Recognition of a YbaB/EbfC family protein by a minibinder

A largely helical surface that mixes nonpolar side chains with acidic and basic ones poses a double problem: a partner must cover the nonpolar patches while compensating the polar groups it strips of water. Here the surface belongs to a YbaB/EbfC family DNA-binding protein, and the partner is a 63-residue minibinder. All structures and binding effects are computed, not measured.

Target sequence: MSHPAPYPVRLADEITRQLGQLSDHLSQLPPPQAAQVIARVLDPDNGVLGGVTHLVITGSHFAKSEAERGALPAEVWLAMGRAANELHDISLDLDEHQDLLQHLGTRPATSAAKPPAPAPLVVRRRR

Starting binder: EDIFERAYRYYAAGRAPLYGEFLEELEARGISPEEFVRRMLERFPESERFVERFLRYLRHRRR

Here is the predicted structure of the unmutated complex.
């Protein structure tokens, strides 16, 4: 016996599902495409990590407001504040490597599209 | 209330207000970030990691 979740709750569930799909794709991508995805995910302004950080900041503001009304212990506000600060710190730590990720992401995938071997390959016929 | 000891106590307990809220409190008390850093490290040298992260937040914010 359950009621349908409100739209924002369903939205959070869909975001969670899509993150799993992205992780699955990432594990199968060639290195330049994987680097592009990772650089986008970690982008402080337009990426997933920044978005999650902003959600925790919003949650901390909510928890502070509820603590001021006596509806929630102040510990929740401060735990969420610490979490948001740590996510921001992690984002800045990772930002030091953004140029390397972008550099790798702009290189050609590999020369694998054209093998360097003389390629009169007879592999197709099982020799 | 002693904002330096409270900041350390929160840090040691794995708690904190948002960096932006903390900066606003420092400003309301007339404490510059530079004064905060100096006095915090003098009283609580084991908080160096917190202080360095807070300084980095401030530098990034000005970008």
């Amino acid at each position: 016996m359950s009621h349908p979740a409100p739209y924002p709750v369903r939205l959070a569930d869909e975001i969670t599902r899509q993150l799993g799909q992205l992780s699955d794709h990432l594990s199968q991508l060639p290195p330049p495409q994987a680097a592009q995805v990772i650089a986008r995910v970690l982008d402080p302004d337009n990426g997933v990590l920044g978005g999650v950080t902003h959600l925790v900041i919003t949650g901390s503001h909510f928890a502070k407001s509820e603590a001021e009304r006596g509806a929630l212990p102040a510990e929740v506000w401060l735990a969420m504040g610490r979490a948001a600060n740590e996510l921001h710190d992690i984002s800045l730590d990772l930002d030091e490597h953004q140029d390397l990720l972008q550099h790798l992401g702009t290189r050609p995938a590999t020369s694998a599209a054209k093998p360097p071997a003389p390629a009169p390959l007879v592999v197709r016929r099982r020799r | 209330e002693d904002i330096f000891e409270r900041a350390y106590r929160y840090y040691a307990a794995g708690r904190a207000p948002l960096y932006g809220e903390f900066l606003e409190e420092l400003e309301a008390r007339g404490i510059s970030p530079e004064e905060f850093v100096r006095r915090m490290l003098e009283r609580f040298p084991e908080s160096e990691r917190f202080v360095e992260r807070f300084l980095r937040y401030l530098r990034h914010r000005r970008r």

Mutations always refer to the binder. Each design is made from, and compared with, the running best, initially the starting binder.

Design 1. Pro17Ser/Tyr19Gln replaces a loop proline lying against target Leu78 and a tyrosine touching target Asn85, His88 and Asp89. Predicted affinity falls sharply. No reliable pose emerges; lost loop rigidity or lost aromatic packing could be responsible.

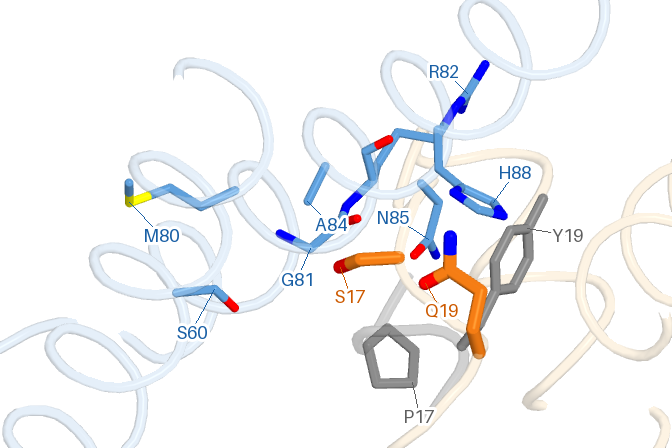
Pro17Ser/Tyr19Gln overlaid on the earlier pose near target Asn85 and His88, with old side chains gray, new ones orange and target residues blue. Throughout, dashed lines are the polar contacts of just the one model drawn; the discussion ignores those that don't recur across predictions.

Design 2. Ala16Ile/Arg53Tyr alters a loop alanine whose backbone hydrogen-bonds to target Leu78 and Arg82, and an arginine salt-bridged to target Glu86 and Asp89. The pair is computed to be strongly unfavorable. The binder cannot be placed with confidence, perhaps because branching crowds the loop or the salt bridges are forfeited.

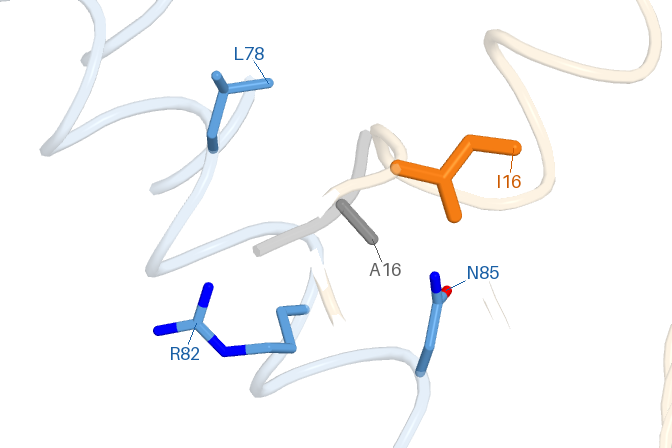
Ala16Ile beside target Leu78, Arg82 and Asn85.

Design 3. Arg15Glu/Ala16Tyr changes the same alanine and an arginine that pairs with target Glu75 and touches Leu78. Predicted binding is weaker. The pose is uncertain, but repulsion between the new carboxylate and target Glu75 is plausible.

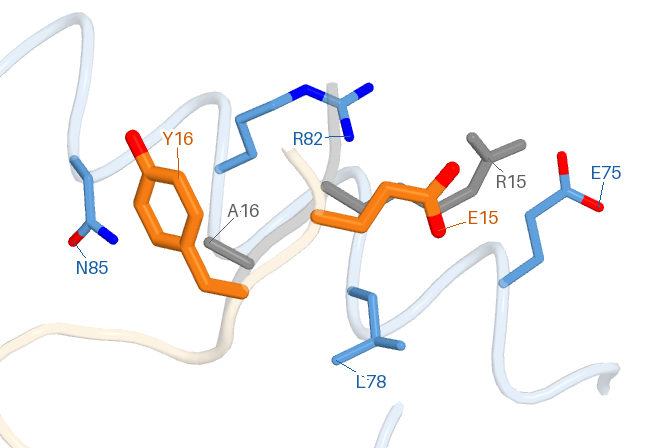
Arg15Glu/Ala16Tyr near target Glu75, Leu78 and Arg82.

Design 4. Arg15Tyr/Ala16Glu again replaces the residues facing target Glu75, Leu78 and Arg82. Predicted affinity rises greatly, and this becomes the running best. Binder Tyr15 covers target Glu75, Leu78 and Ala79, while binder Glu16 keeps the backbone bonds, forms a salt bridge with target Arg82 and hydrogen-bonds to Asn85. Binder Tyr11 also engages target Arg82, although binder Tyr19 leaves target His88 and Asp89. The ring and the acid now seem to face suitable partners, but their contributions cannot be separated.

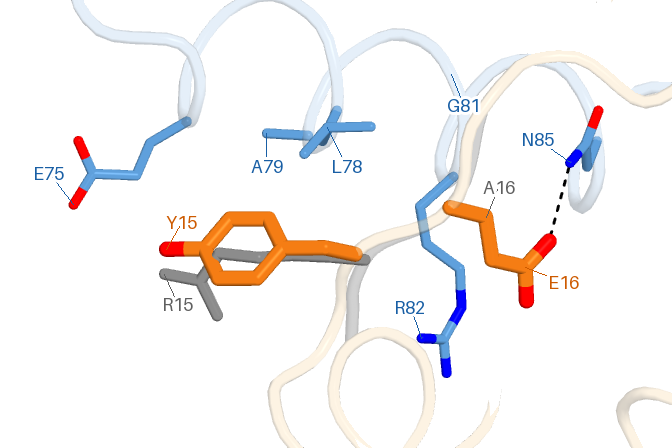
Arg15Tyr/Ala16Glu with target Glu75, Leu78, Ala79, Arg82 and Asn85.

Design 5. Arg53Asn shortens a helix 4 residue that rests on target Glu86 and Asp89, close to the like-charged Arg82. The mutation is predicted to impair binding. The asparagine hydrogen-bonds to target Asp89 but misses Glu86, and binder Arg56 loses its salt bridge to that aspartate. A long cation may suit this acidic patch despite the nearby positive charge.

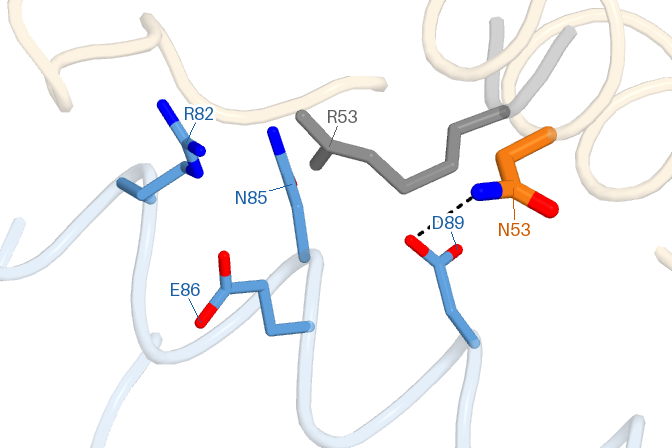
Arg53Asn among target Arg82, Glu86 and Asp89.

Design 6. Gly14Asp/Tyr19His changes a loop glycine that grazes target Arg82 and the tyrosine lying on target Asn85. Predicted binding is much weaker. No dependable pose is found; the loop may need glycine's backbone freedom, or histidine may substitute poorly for tyrosine.

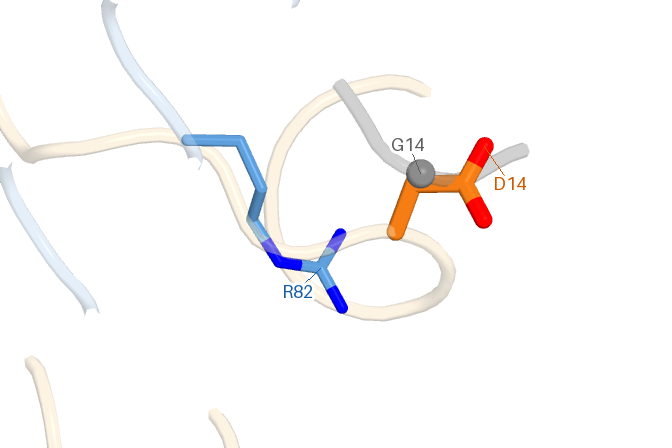
Gly14Asp superimposed on the earlier pose beside target Arg82.

Design 7. Tyr11Phe/Tyr57Gln removes the hydroxyl from a residue against target Arg82 and replaces a ring in marginal contact with target His88. Predicted affinity falls steeply. The binder's placement is unresolved, and the contacts do not explain so large a loss.

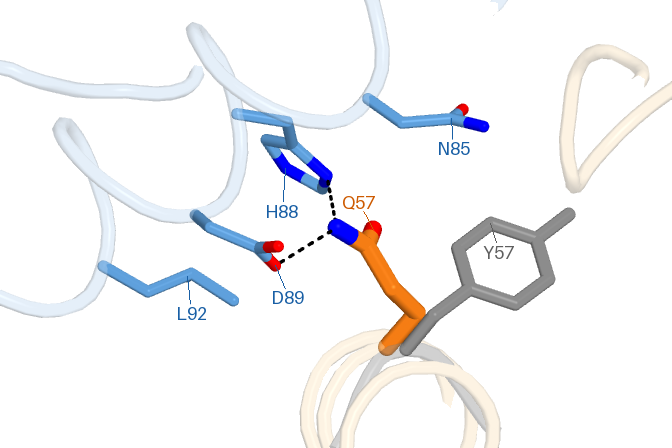
Tyr57Gln near target His88, Asp89 and Leu92.

Design 8. Leu18Val/Tyr19Trp shortens a loop leucine seated among target Ile57, Ser60, His61 and Gly81, and enlarges its neighbor on target Asn85. The combination is computed to be highly unfavorable. No convincing pose results; valine may underfill the pocket, or tryptophan may crowd its edge.

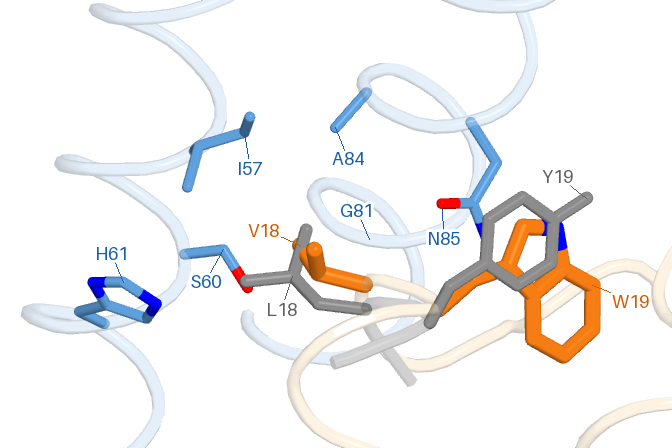
Leu18Val/Tyr19Trp with target Ile57, Ser60, His61 and Asn85.

Design 9. Glu48Ala/His60Gly alters a glutamate with no persistent target contact and a histidine resting on target Leu92. This is predicted to impair binding severely. Neither new residue holds a contact. Glycine removes the packing and may loosen helix 4, though an indirect effect of Glu48Ala remains possible.

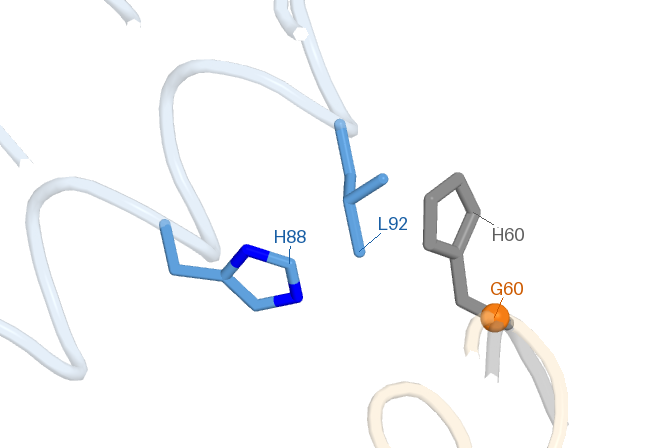
His60Gly opposite target His88 and Leu92.

Design 10. Gly14Phe puts a ring where glycine only brushes target Arg82. Predicted affinity falls markedly, and the binder finds no well-defined position. Together with design 6, this suggests that the loop has little room for a side chain here, or needs a conformation that favors glycine.

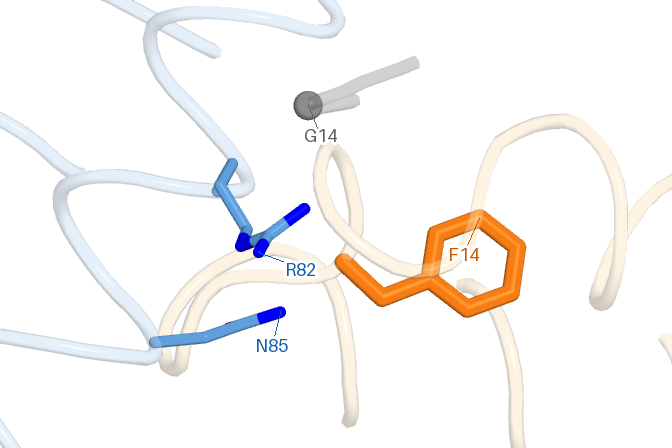
Gly14Phe overlaid on the earlier pose near target Arg82 and Asn85.

Design 11. His60Trp enlarges the ring lying on target Leu92. Predicted binding is stronger, and the mutation joins the running best. The indole reaches both His88 and Leu92 of the target, probably burying more surface than histidine can.

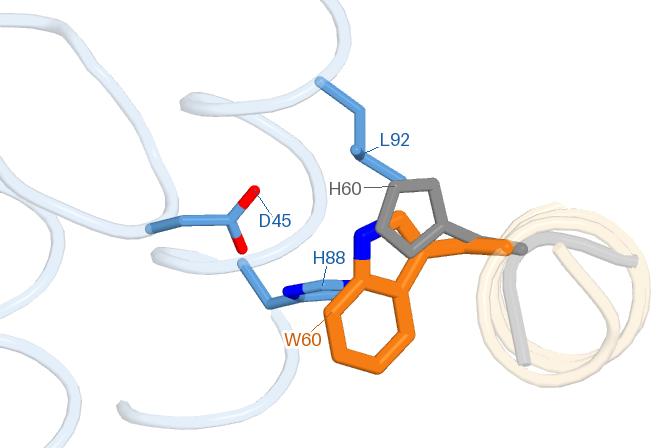
His60Trp with target Asp45, His88 and Leu92.

Design 12. Tyr11Glu/Trp60Tyr replaces the tyrosine on target Arg82 and the indole spanning target His88 and Leu92. The result is computed to be very unfavorable. Binder Tyr60 keeps both contacts and adds target Pro44 and Asp45, whereas binder Glu11 scarcely reaches target Arg82. Lost packing at position 11 is the likelier cause, although neither mutation is tested alone.

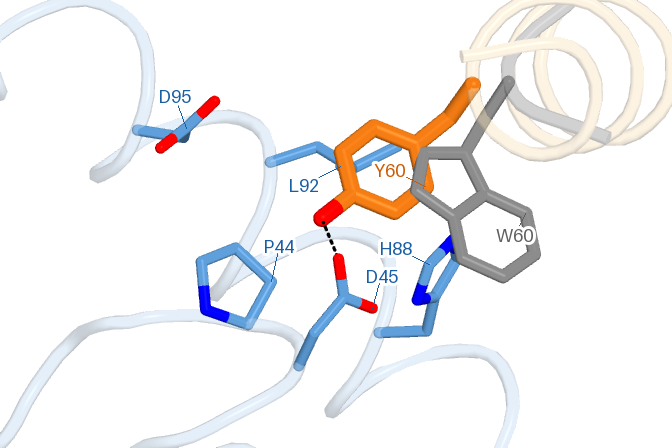
Trp60Tyr among target Pro44, Asp45, His88 and Leu92.

Design 13. Leu18Pro replaces the leucine in the pocket of target Ile57, Ser60, His61 and Gly81. Predicted binding is far weaker. Proline touches only the glycine, and binder Tyr11 loses its hold on target Arg82. An emptied pocket and a distorted loop probably both contribute.

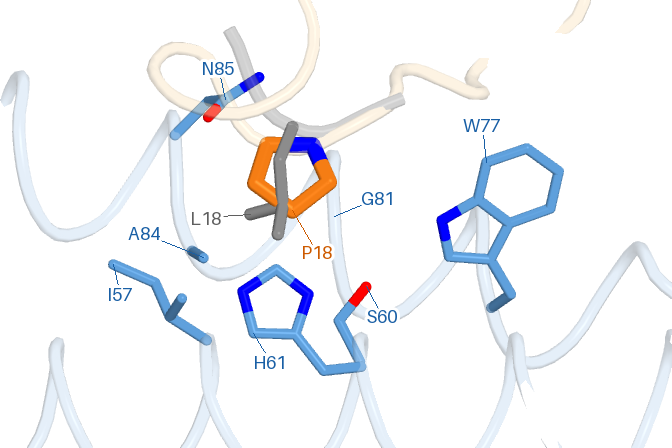
Leu18Pro beside target Ile57, Ser60, His61 and Gly81.

Design 14. Pro17Met/Gly20Ile changes the proline on target Leu78 and a helix 2 glycine with no lasting target contact. The pair is predicted to improve binding, and both mutations are carried forward. Methionine retains the backbone hydrogen bond to target Asn85 and lies against Trp77, while isoleucine finds no regular partner on the target. The gain may reflect methionine's packing on the indole, a steadier helix once glycine is gone, or both.

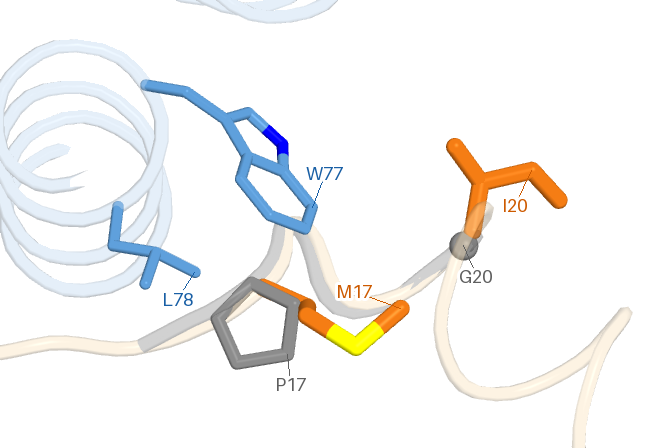
Pro17Met/Gly20Ile with target Trp77 and Leu78.

Design 15. Glu16Asp/Arg49Glu shortens the acid paired with target Arg82 and reverses the charge of an arginine bonded to the backbone of target Arg127. Predicted affinity falls. Aspartate keeps the hydrogen bonds but loses the salt bridge, and binder Glu49 merely skims target Arg126 and Arg127. Either loss could matter.

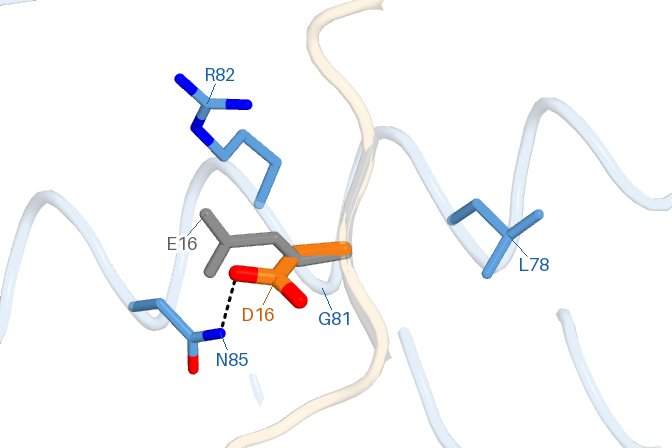
Glu16Asp, from the double mutant, near target Leu78, Arg82 and Asn85.

Design 16. Glu16Asp alone shortens the same partner of target Arg82 and Asn85. It is computed to be unfavorable. The salt bridge again disappears, and new ones from binder Glu21 and Glu48 to target Lys64 and Arg125 do not compensate. Glutamate's extra methylene apparently supplies the reach to target Arg82.

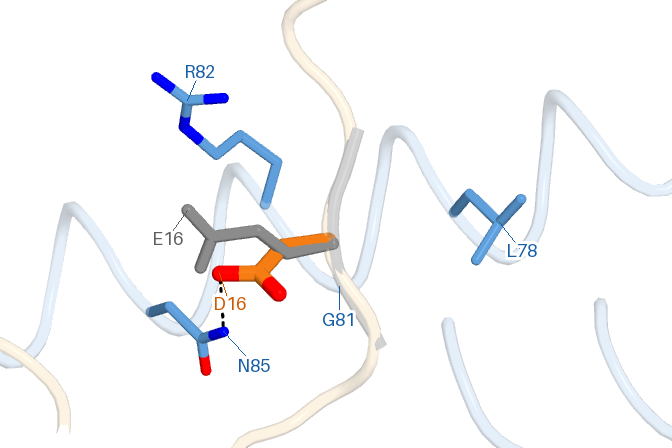
Glu16Asp alone beside target Leu78, Arg82 and Asn85.

Design 17. Leu18Tyr/Arg56Thr enlarges the leucine next to target Ile57 and His61 and removes an arginine bridging target Asp89, Asp93 and Glu96. Predicted binding is considerably weaker. No trustworthy pose remains; tyrosine may overfill the pocket, and threonine offers no charge to the acidic cluster.

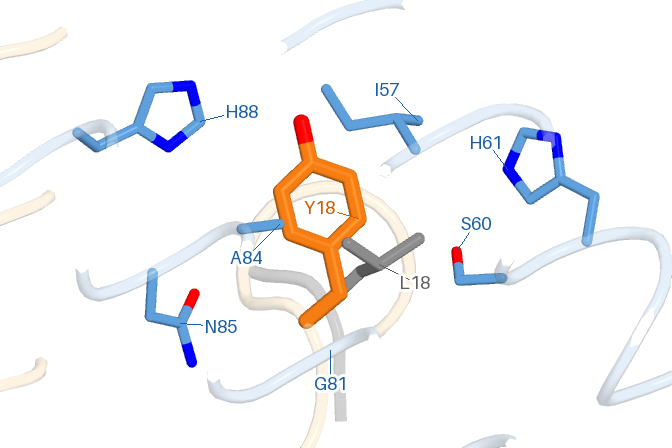
Leu18Tyr among target Ile57, Ser60, His61 and Gly81.

Design 18. Tyr15Glu/Glu16Ser replaces the ring over target Glu75, Leu78 and Ala79 and the acid on target Arg82. Predicted affinity falls a long way, and the pose is indeterminate. As in design 3, glutamate may repel target Glu75, while serine cannot form the salt bridge.

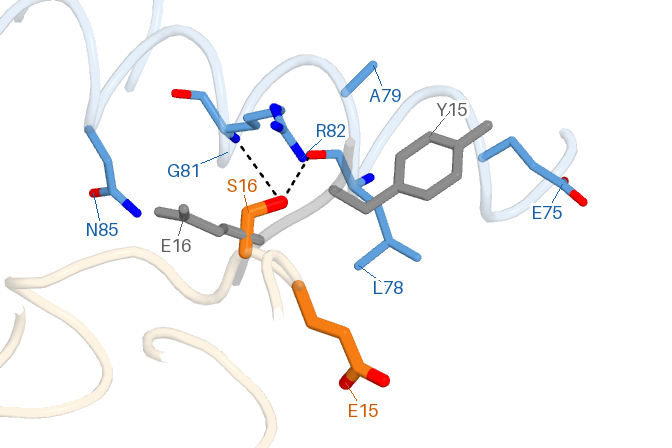
Tyr15Glu/Glu16Ser near target Glu75, Leu78 and Arg82.

Design 19. Glu21Leu/Tyr57Gly removes a hydrogen-bond partner of target Trp77 and a ring now resting on target His88. The pair is predicted to impair binding greatly. No clear binding mode emerges; loss of either contact, or a helix weakened by glycine, could account for this.

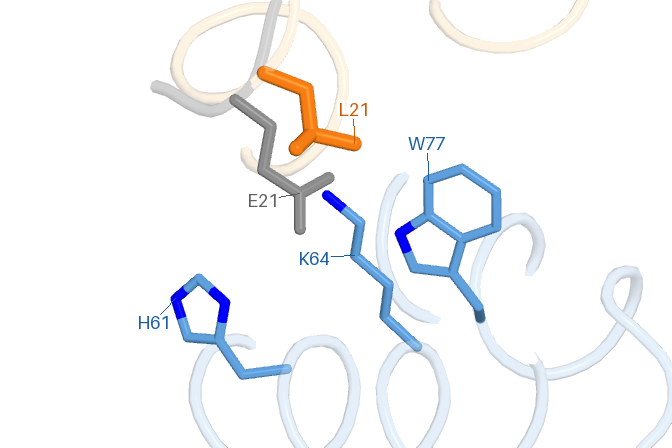
Glu21Leu superimposed on the earlier pose near target His61, Lys64 and Trp77.

The overall best is design 14, which carries Arg15Tyr/Ala16Glu/Pro17Met/Gly20Ile/His60Trp. Its interface is modelled with confidence, and its predicted binding is much stronger than that of the starting binder.

Final binder: EDIFERAYRYYAAGYEMLYIEFLEELEARGISPEEFVRRMLERFPESERFVERFLRYLRWRRR

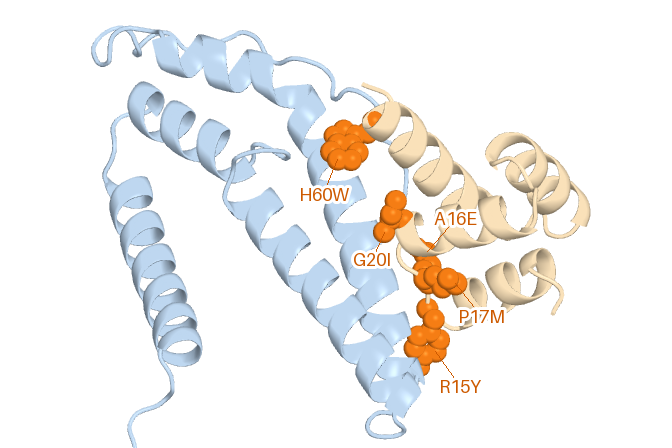
The final complex, with the target pale blue, the binder pale orange and side chains that differ from the start as orange spheres.

The predictions favor a binder loop fitted closely to the target helix that bears Leu78, Arg82 and Asn85. Binder position 16 does best with an acid long enough to reach target Arg82, and position 18 with leucine in the pocket beside target Ile57 and His61. Tyrosine at 15, methionine at 17 and isoleucine at 20 are also favored, as is keeping the binder's Tyr11, Tyr19, Glu21 and Tyr57, although this evidence comes from paired mutations.

Along binder helix 4, the predictions favor a broad aromatic at 60 over target His88 and Leu92, and arginine at 53 and probably 56, facing the acids around target Asp89. They argue against replacing glycine at 14, shortening the acid at 16 or putting proline at 18. Less directly, they also disfavor acids at 11 and 15, smaller or bulkier residues at 18, and glycine at the contact positions of helix 4.